# Fitting a nanobody to a DUF4367 domain

How does one binder cover a surface that is greasy in some places and charged in others? This site, on a DUF4367 domain-containing protein from Hungatella, mixes hydrophobic side chains with acids, arginines and loop backbone. Burying nonpolar surface generally pays, but buried polar groups need partners to replace the water they lose.

Target sequence: MIANPFVDCQTMETAAEVAGFEFRTPEQVEGISEKKIQAVDQEMIQVIYSADENQILIRKAPGTRNISGDYNNYQKEETITVDERQVTLKGNDGVISLATWSANDYSYSIYVSAGMAQDSIVSLVQAIH

Starting nanobody: EVQLLESGGGEVQPGGSLRLSCAASGFTLSEYAMSWYRQAPGKQREWVSHIGVLGSTEYAESVKGRFTISRDNAKNTLYLQMSSLRAEDTAVYYCARIDFGIPGWLLVWGQGTLVTVKP

Modelled complex:
Amino acid sequence: MIANPFVDCQTMETAAEVAGFEFRTPEQVEGISEKKIQAVDQEMIQVIYSADENQILIRKAPGTRNISGDYNNYQKEETITVDERQVTLKGNDGVISLATWSANDYSYSIYVSAGMAQDSIVSLVQAIH
Amino acid sequence: EVQLLESGGGEVQPGGSLRLSCAASGFTLSEYAMSWYRQAPGKQREWVSHIGVLGSTEYAESVKGRFTISRDNAKNTLYLQMSSLRAEDTAVYYCARIDFGIPGWLLVWGQGTLVTVKP
């Protein structure tokens, strides 16, 4: 039987034990009522922030590959610098749905199903390590 | 193009050994957790072993102590060293890479290589 590779974790510390690396994300995100932490053994940590029909999905994994899983075509793609990190932003209709970057041999992604203003996603990037 | 190509299967007597290889192309194998699965005739595909991005290994209870997963990053190749083979190890063996989507996941499979342990 092929099992779901994501393991639910109660804390970021438990997720770090499963994945083998540390991950820091905001304790709270504005407008979000639920937070779920999951890890894939020795591969990935993801954190899901949810409210109603919006999800913010944040991932970290070793390496430099794109780990977002988002292959949608977006109207706009732009690369900006956030605290000396090169962050690729993708979105439609004036909002950002996807941010991806690499730092210190780790890859990161942020996916926002409802979209987010650029200043808001930049603030998220700054809080993620 | 992501491809996984297994080889090294064949017929072997009980107690024998085989080494399976999985040549990866189109991606850097060491950047992913990689797994071996197997499927015996008429049965569901089952997990055998995996190796994490950081090198930690895990094994199904039925193969612990007999199988060893490893990889050669320079050759972009995953291995499964099998020893003390038994009739119940007869199966098509597949290597697999976990791909993550939004929000789900899936496995990318190779073509498989047949291992037959003669009674």

All structures here are computational predictions, and the outcomes come from evaluating their interfaces, not from measurement. Numbering runs sequentially along each chain and follows no antibody scheme. Each round makes replacements in the incumbent, the best nanobody so far, and compares the result with it.

## Round 1

What happens with phenylalanine in place of Leu54 and serine in place of Phe100?

Prediction: The variant ranks far lower, and the starting design stays. Leu54 had rested against target Gly20 and Pro62, and Phe100 against target Phe6, Val40, Glu43 and Met44. The variant cannot be placed reliably. Removing a ring from a largely hydrophobic patch is a plausible cause, though added bulk at 54 may contribute.

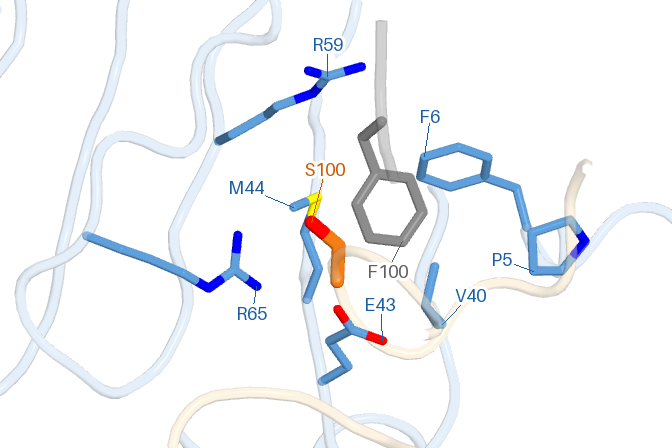
Serine (orange) in place of Phe100 (gray), overlaid on the earlier pose, with target residues including Phe6, Val40 and Met44 in blue. These views use one predicted model apiece and draw its polar contacts as dashes; the description keeps to bonds found in a majority of the models.

## Round 2

How does the nanobody fare with phenylalanine in place of Pro103?

Prediction: It is a far better predicted binder and becomes the incumbent. The CDR3 proline only grazed target Arg59, whereas phenylalanine lies against Gln55, Leu57 and Tyr111 on the target's strands. Binder Ile102 also gains a backbone hydrogen bond to Arg59. Together these seem to outweigh lost contacts with target Gly20 and Gly69.

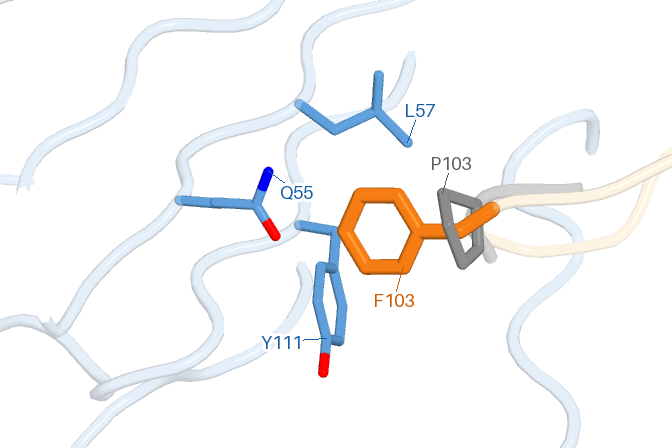
Phenylalanine in place of Pro103, with target Gln55, Leu57 and Tyr111.

## Round 3

What about aspartate in place of Glu31 and alanine in place of Trp105?

Prediction: The pair ranks far worse and is dropped. Tryptophan spanned the target's loop from Ile2 to Phe6 and hydrogen-bonded to Asn4; alanine reaches only Pro5 and Phe6. In CDR1, position 31 loses its backbone hydrogen bond and most of its contact with target Arg65. Either shortening could be costly.

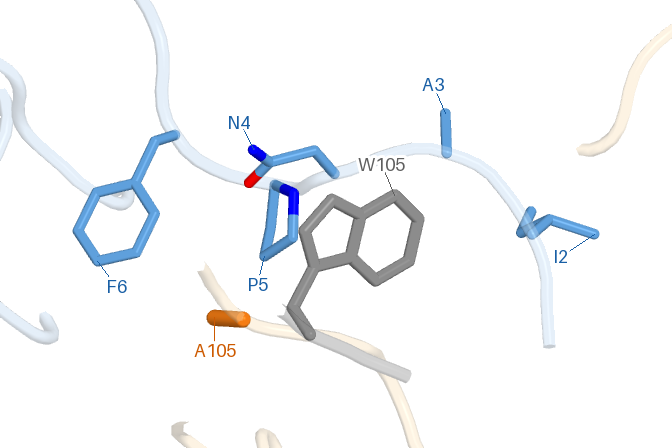
Alanine in place of Trp105, with target Ile2 through Phe6.

## Round 4

What does serine in place of Ile102 do?

Prediction: Predicted affinity is much lower, so isoleucine stays. Its side chain sat against target Asp70 and Tyr111 while its backbone bonded to target Arg59. With serine, the model finds no dependable binding arrangement. A small polar group probably cannot supply the packing that seats this part of CDR3.

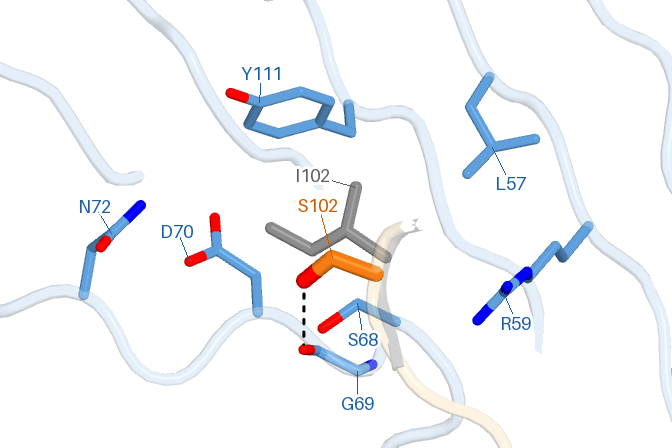
Serine in place of Ile102, with target Arg59, Asp70 and Tyr111.

## Round 5

Does asparagine in place of Glu58 make a difference?

Prediction: The ranking is essentially unchanged, and the incumbent remains. The CDR2 glutamate held a negative charge near target Asp41. Asparagine hydrogen-bonds to that acid instead, and binder His50 also comes into contact with it. The contacts do not explain why this apparently better match earns nothing.

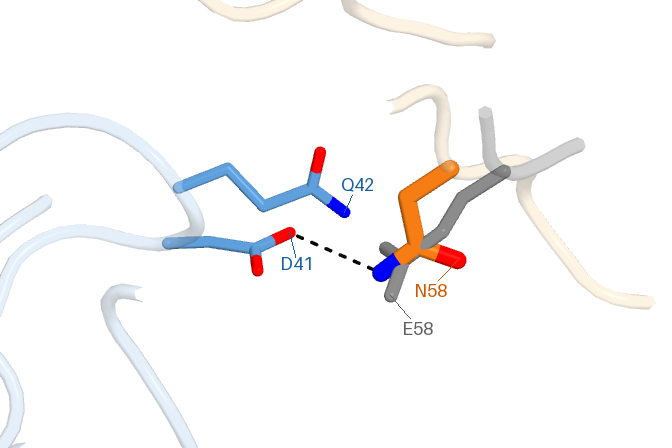
Asparagine in place of Glu58, with target Asp41 and Gln42.

## Round 6

What follows from arginine in place of Glu31?

Prediction: The replacement is computed to be strongly unfavorable and is discarded. Position 31 keeps its backbone hydrogen bond to target Arg65 and bonds to the backbone of target Thr64, but stops packing against Arg65. Contacts with target Pro5, Gln42 and Glu43 are lost elsewhere. Bringing two positive charges together may unsettle the wider interface.

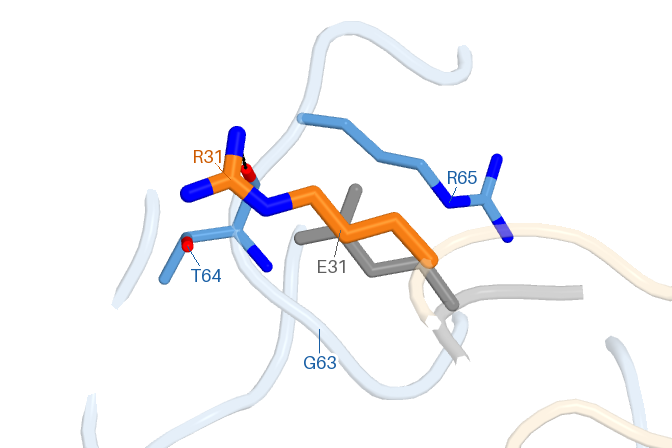
Arginine in place of Glu31, with target Gly63, Thr64 and Arg65.

## Round 7

How do isoleucine in place of Val53, tyrosine in place of Glu58 and proline in place of Ile102 fare together?

Prediction: They rank far lower, and none is kept. No trustworthy complex emerges. Val53 had paired its backbone with that of target Gln42 and fitted against target Glu43 and Pro62, while Glu58 lay near target Asp41. Proline lacks a backbone NH, which could cost position 102 its bond to target Arg59, but the effects cannot be separated.

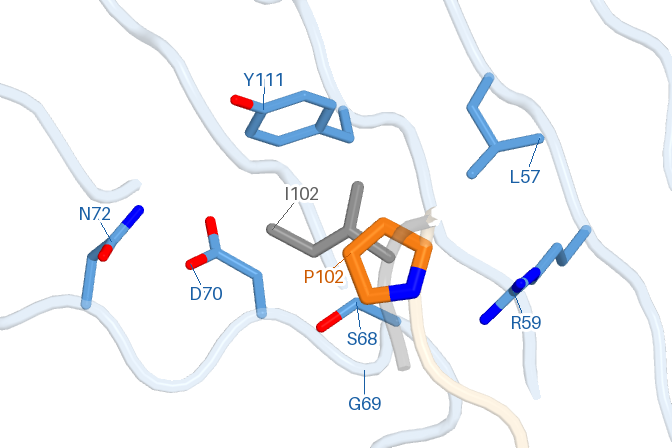
Proline in place of Ile102, with target Arg59, Asp70 and Tyr111.

## Round 8

What comes of serine in place of Ala33, arginine in place of Val53 and tyrosine in place of Trp105?

Prediction: This is a far poorer predicted binder, and the incumbent stands. Ala33 and Val53 both touched target Glu43, and Trp105 covered the target's N-terminal loop. The variant's position is too uncertain to assign contacts. Arginine may be too large for valine's space, although the other replacements could also matter.

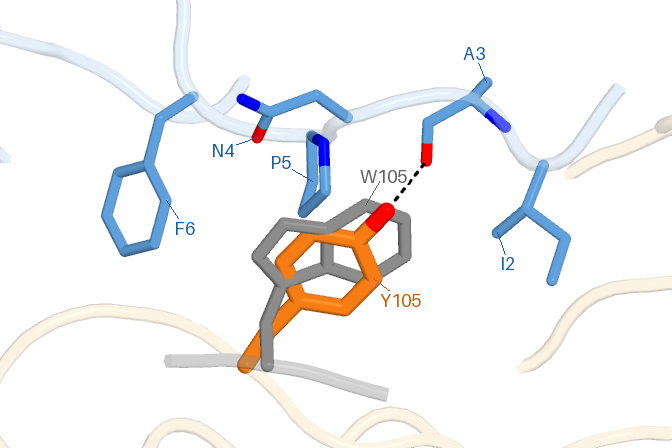
Tyrosine in place of Trp105, with target Ile2 through Phe6.

## Round 9

How does methionine in place of Ile102 compare?

Prediction: It ranks worse and is set aside. Methionine still meets target Asp70 and Tyr111 and adds Gly69, but the backbone bond to target Arg59 disappears, and binder Phe103 leaves target Gln55. Hydrophobicity alone seems insufficient; isoleucine's branched shape may hold the loop better.

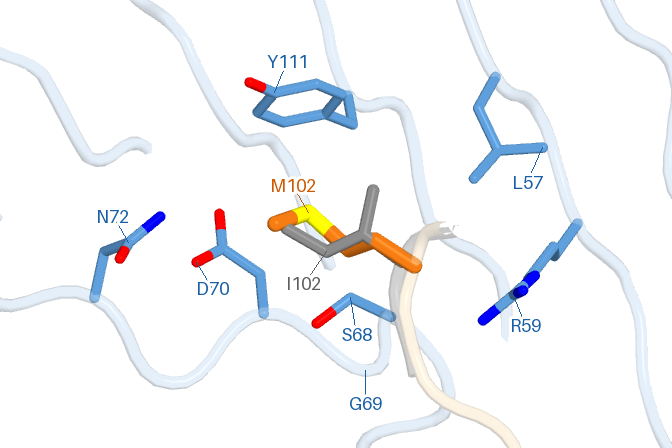
Methionine in place of Ile102, with target Gly69, Asp70 and Tyr111.

## Round 10

What happens with threonine in place of Tyr32, threonine in place of Gly52 and tyrosine in place of Glu58?

Prediction: Predicted affinity is higher, and all three enter the incumbent. Thr52 packs against and hydrogen-bonds to target Gln42, which glycine scarcely reached. Tyr58 offers target Asp41 a hydrogen bond instead of a like charge, and binder Asp99 gains one to target Tyr71. Thr32 gives up tyrosine's contact with target Arg65. Better polar pairing along CDR2 may explain the gain, but no replacement is isolated, and a bond to Asp41 was not enough in round 5.

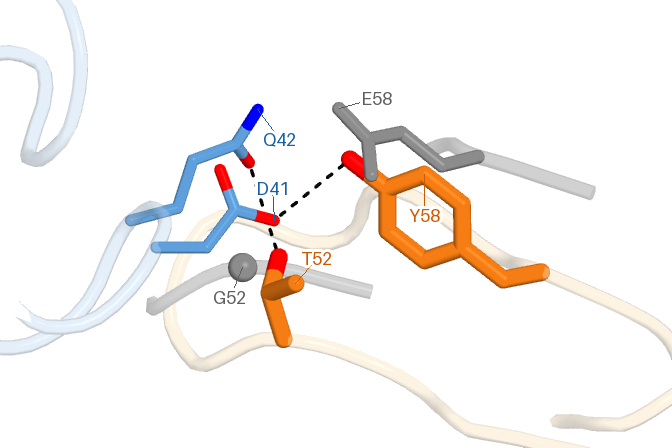
Tyrosine in place of Glu58 and threonine in place of Gly52, with target Asp41 and Gln42.

## Round 11

What does proline in place of Ile102 do alone?

Prediction: The design ranks lower, so isoleucine is retained. Proline lies against target Gly69, Asp70 and Tyr111, but the backbone bond to target Arg59 goes, as does the bond from binder Asp99 to target Tyr71. Its ring seems to preserve packing while constraining the loop unhelpfully.

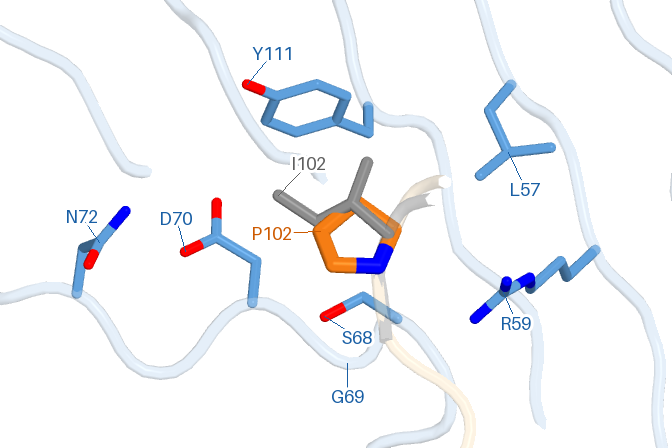
Proline in place of Ile102, with target Arg59, Gly69, Asp70 and Tyr111.

## Round 12

What about aspartate in place of Glu31, glycine in place of Leu54 and serine in place of Ile102?

Prediction: The combination is computed to be highly unfavorable and goes no further. In the incumbent, Glu31 engages target Gly63 through Arg65, including a salt bridge to the arginine, and Leu54 touches target Gly20 and Gln42. The variant has no reliable modelled placement. Serine at 102 did similar damage alone in round 4 and may suffice here.

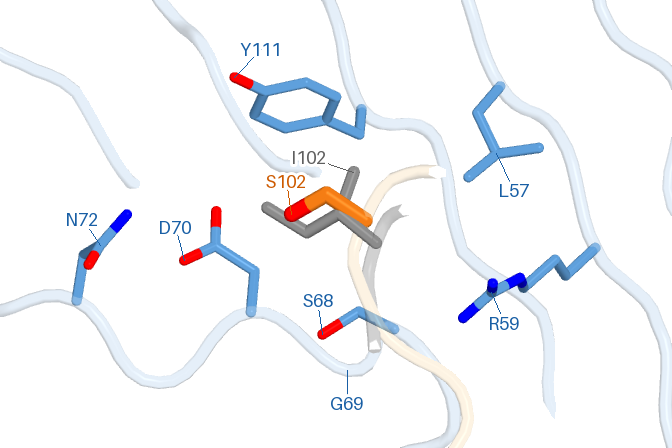
Serine in place of Ile102, with target Arg59, Asp70 and Tyr111.

## Round 13

How does the design respond to arginine in place of Ile98 and asparagine in place of Phe103?

Prediction: It ranks higher, and both replacements are carried forward. Arg98 preserves the contact with target Pro5 and adds a salt bridge to target Glu43. The backbones of binder Ala33 and Phe100 gain hydrogen bonds to target Glu43 and Arg59, respectively. Meanwhile, Asn103 largely gives up the packing on target Gln55 and Tyr111, and binder Arg97 approaches the like charge of target Arg65. The new polar bonds plausibly outweigh these costs, though neither replacement is tested alone.

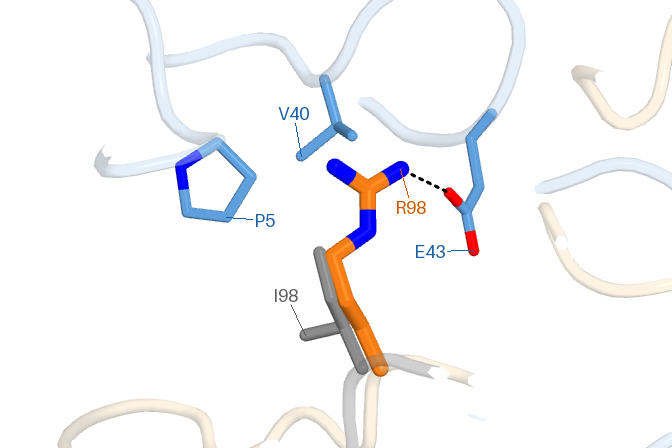
Arginine in place of Ile98, with target Pro5, Val40 and Glu43.

## Round 14

What follows from leucine in place of Arg98 and proline in place of Ile102?

Prediction: The result is a much poorer predicted binder and is dropped. The model cannot settle on a complex. Leucine cannot form arginine's salt bridge to target Glu43, and that loss may compound the penalty already seen for proline at 102.

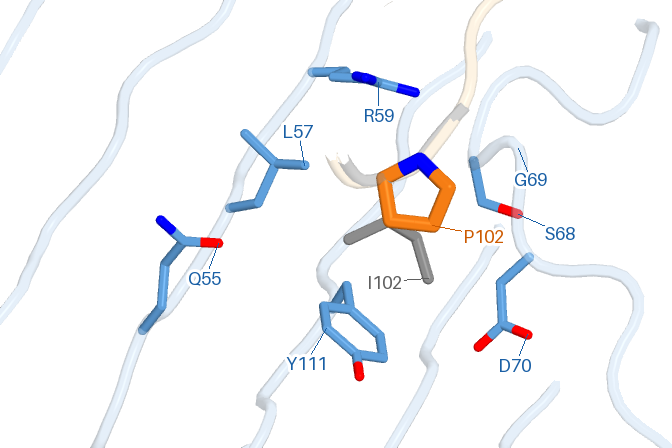
Proline in place of Ile102, with target Leu57, Asp70 and Tyr111.

## Round 15

How does tyrosine in place of Trp105 fare by itself?

Prediction: Predicted affinity is lower, and tryptophan stays. Tyrosine hydrogen-bonds to the backbone of target Ala3 and covers Asn4 and Pro5, but no longer Ile2 or Phe6. The backbone bonds gained in round 13 also vanish. Tryptophan's broader ring system apparently suits this loop better than an added hydroxyl.

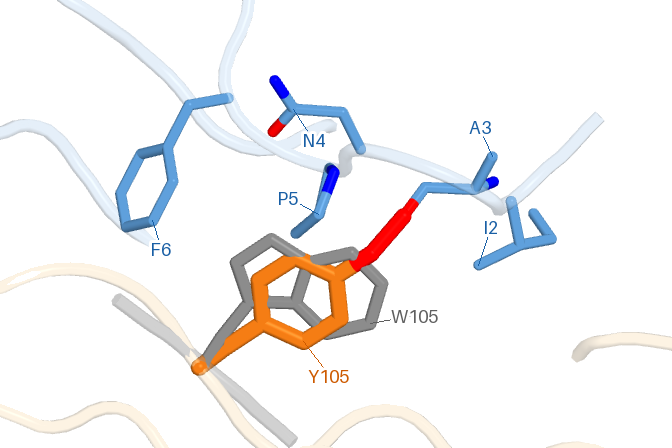
Tyrosine in place of Trp105, with target Ile2 through Phe6.

## Round 16

What if lysine in place of Tyr58 accompanies tyrosine in place of Trp105?

Prediction: This variant ranks far worse and is not kept. Lys58 turns the hydrogen bond with target Asp41 into a salt bridge, and Tyr105 bonds to the target backbone from Ile2 to Asn4 while missing Phe6. Binder Ala33, Ser56 and Phe100 lose hydrogen bonds. The new polar contacts may not repay those losses and the cost of shedding water.

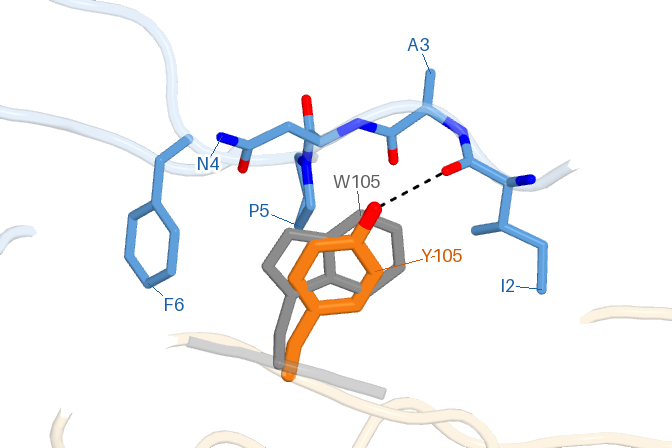
Tyrosine in place of Trp105, with target Ile2, Ala3, Asn4, Pro5 and Phe6.

## Round 17

What comes of aspartate in place of Glu31 with proline in place of Ile102?

Prediction: The pair is computed to be strongly unfavorable, leaving the incumbent unchanged. Asp31 touches target Arg65 and bonds to it through the backbone, but loses glutamate's contacts with target Gly63 and Thr64. Pro102 keeps target Tyr111 and trades Asp70 for Gly69. Aspartate's shorter reach probably adds to proline's cost.

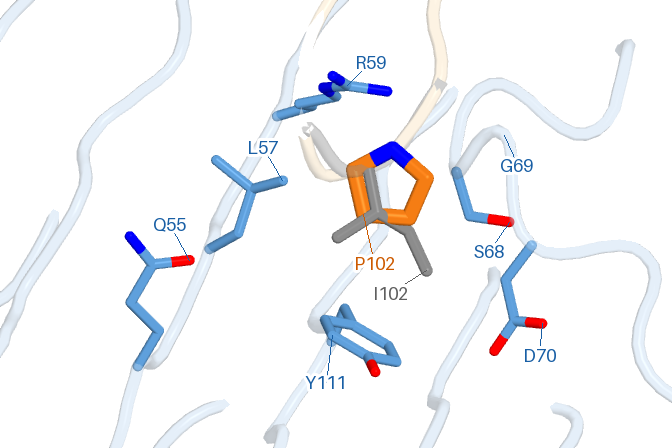
Proline in place of Ile102, with target Gly69, Asp70 and Tyr111.

## Round 18

What does asparagine in place of Val53 do?

Prediction: It ranks far lower, so valine remains. Valine made a backbone-to-backbone hydrogen bond with target Gln42 and nestled against target Glu43 and Pro62. Asparagine only brushes these residues, and CDR1 loses contacts too. A compact nonpolar side chain likely helps keep the backbones aligned.

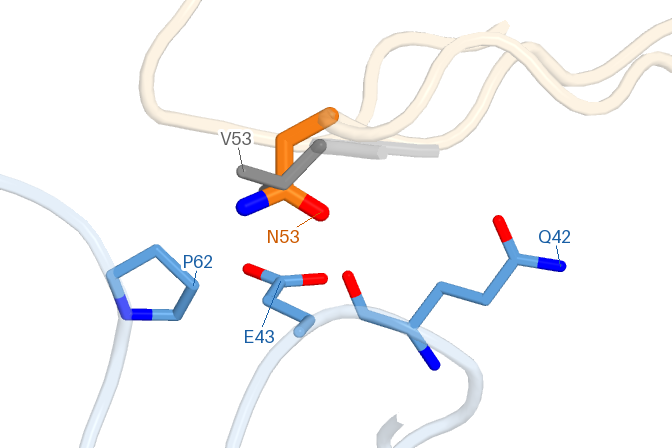
Asparagine in place of Val53, with target Gln42, Glu43 and Pro62.

## Which design ranks highest?

The incumbent from round 13 leads the series and is a far better predicted binder than the start, from which it differs by Thr32, Thr52, Tyr58, Arg98 and Asn103. Its interface is modelled with confidence.

Final nanobody: EVQLLESGGGEVQPGGSLRLSCAASGFTLSETAMSWYRQAPGKQREWVSHITVLGSTYYAESVKGRFTISRDNAKNTLYLQMSSLRAEDTAVYYCARRDFGINGWLLVWGQGTLVTVKP

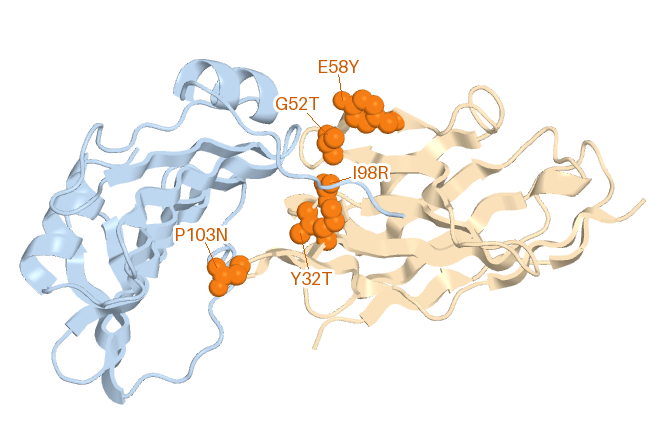
The final complex, with the target pale blue, the binder pale orange and side chains that differ from the start as orange spheres.

## What does this target want from a binder?

The predictions favor well-shaped hydrophobic side chains in CDR3: tryptophan at 105 across the target's N-terminal loop, isoleucine at 102 against target Asp70 and Tyr111, and probably phenylalanine at 100 over target Phe6, Val40 and Met44. Phenylalanine at 103 helps greatly relative to proline, yet can be given up when arginine at 98 pairs with target Glu43.

In CDR2, they favor valine at 53, with its backbone bonded to target Gln42. Hydroxyl-bearing residues at 52 and 58 appear to suit target Gln42 and Asp41, though the evidence comes from combined replacements. In CDR1, glutamate at 31 is preferred beside target Gly63 through Arg65.

They argue against arginine at 31, asparagine at 53, smaller side chains at 105, and serine, methionine or proline at 102. Added hydrogen bonds and salt bridges do not guarantee higher predicted affinity, and look most useful when the packing at 53, 100, 102 and 105 is preserved.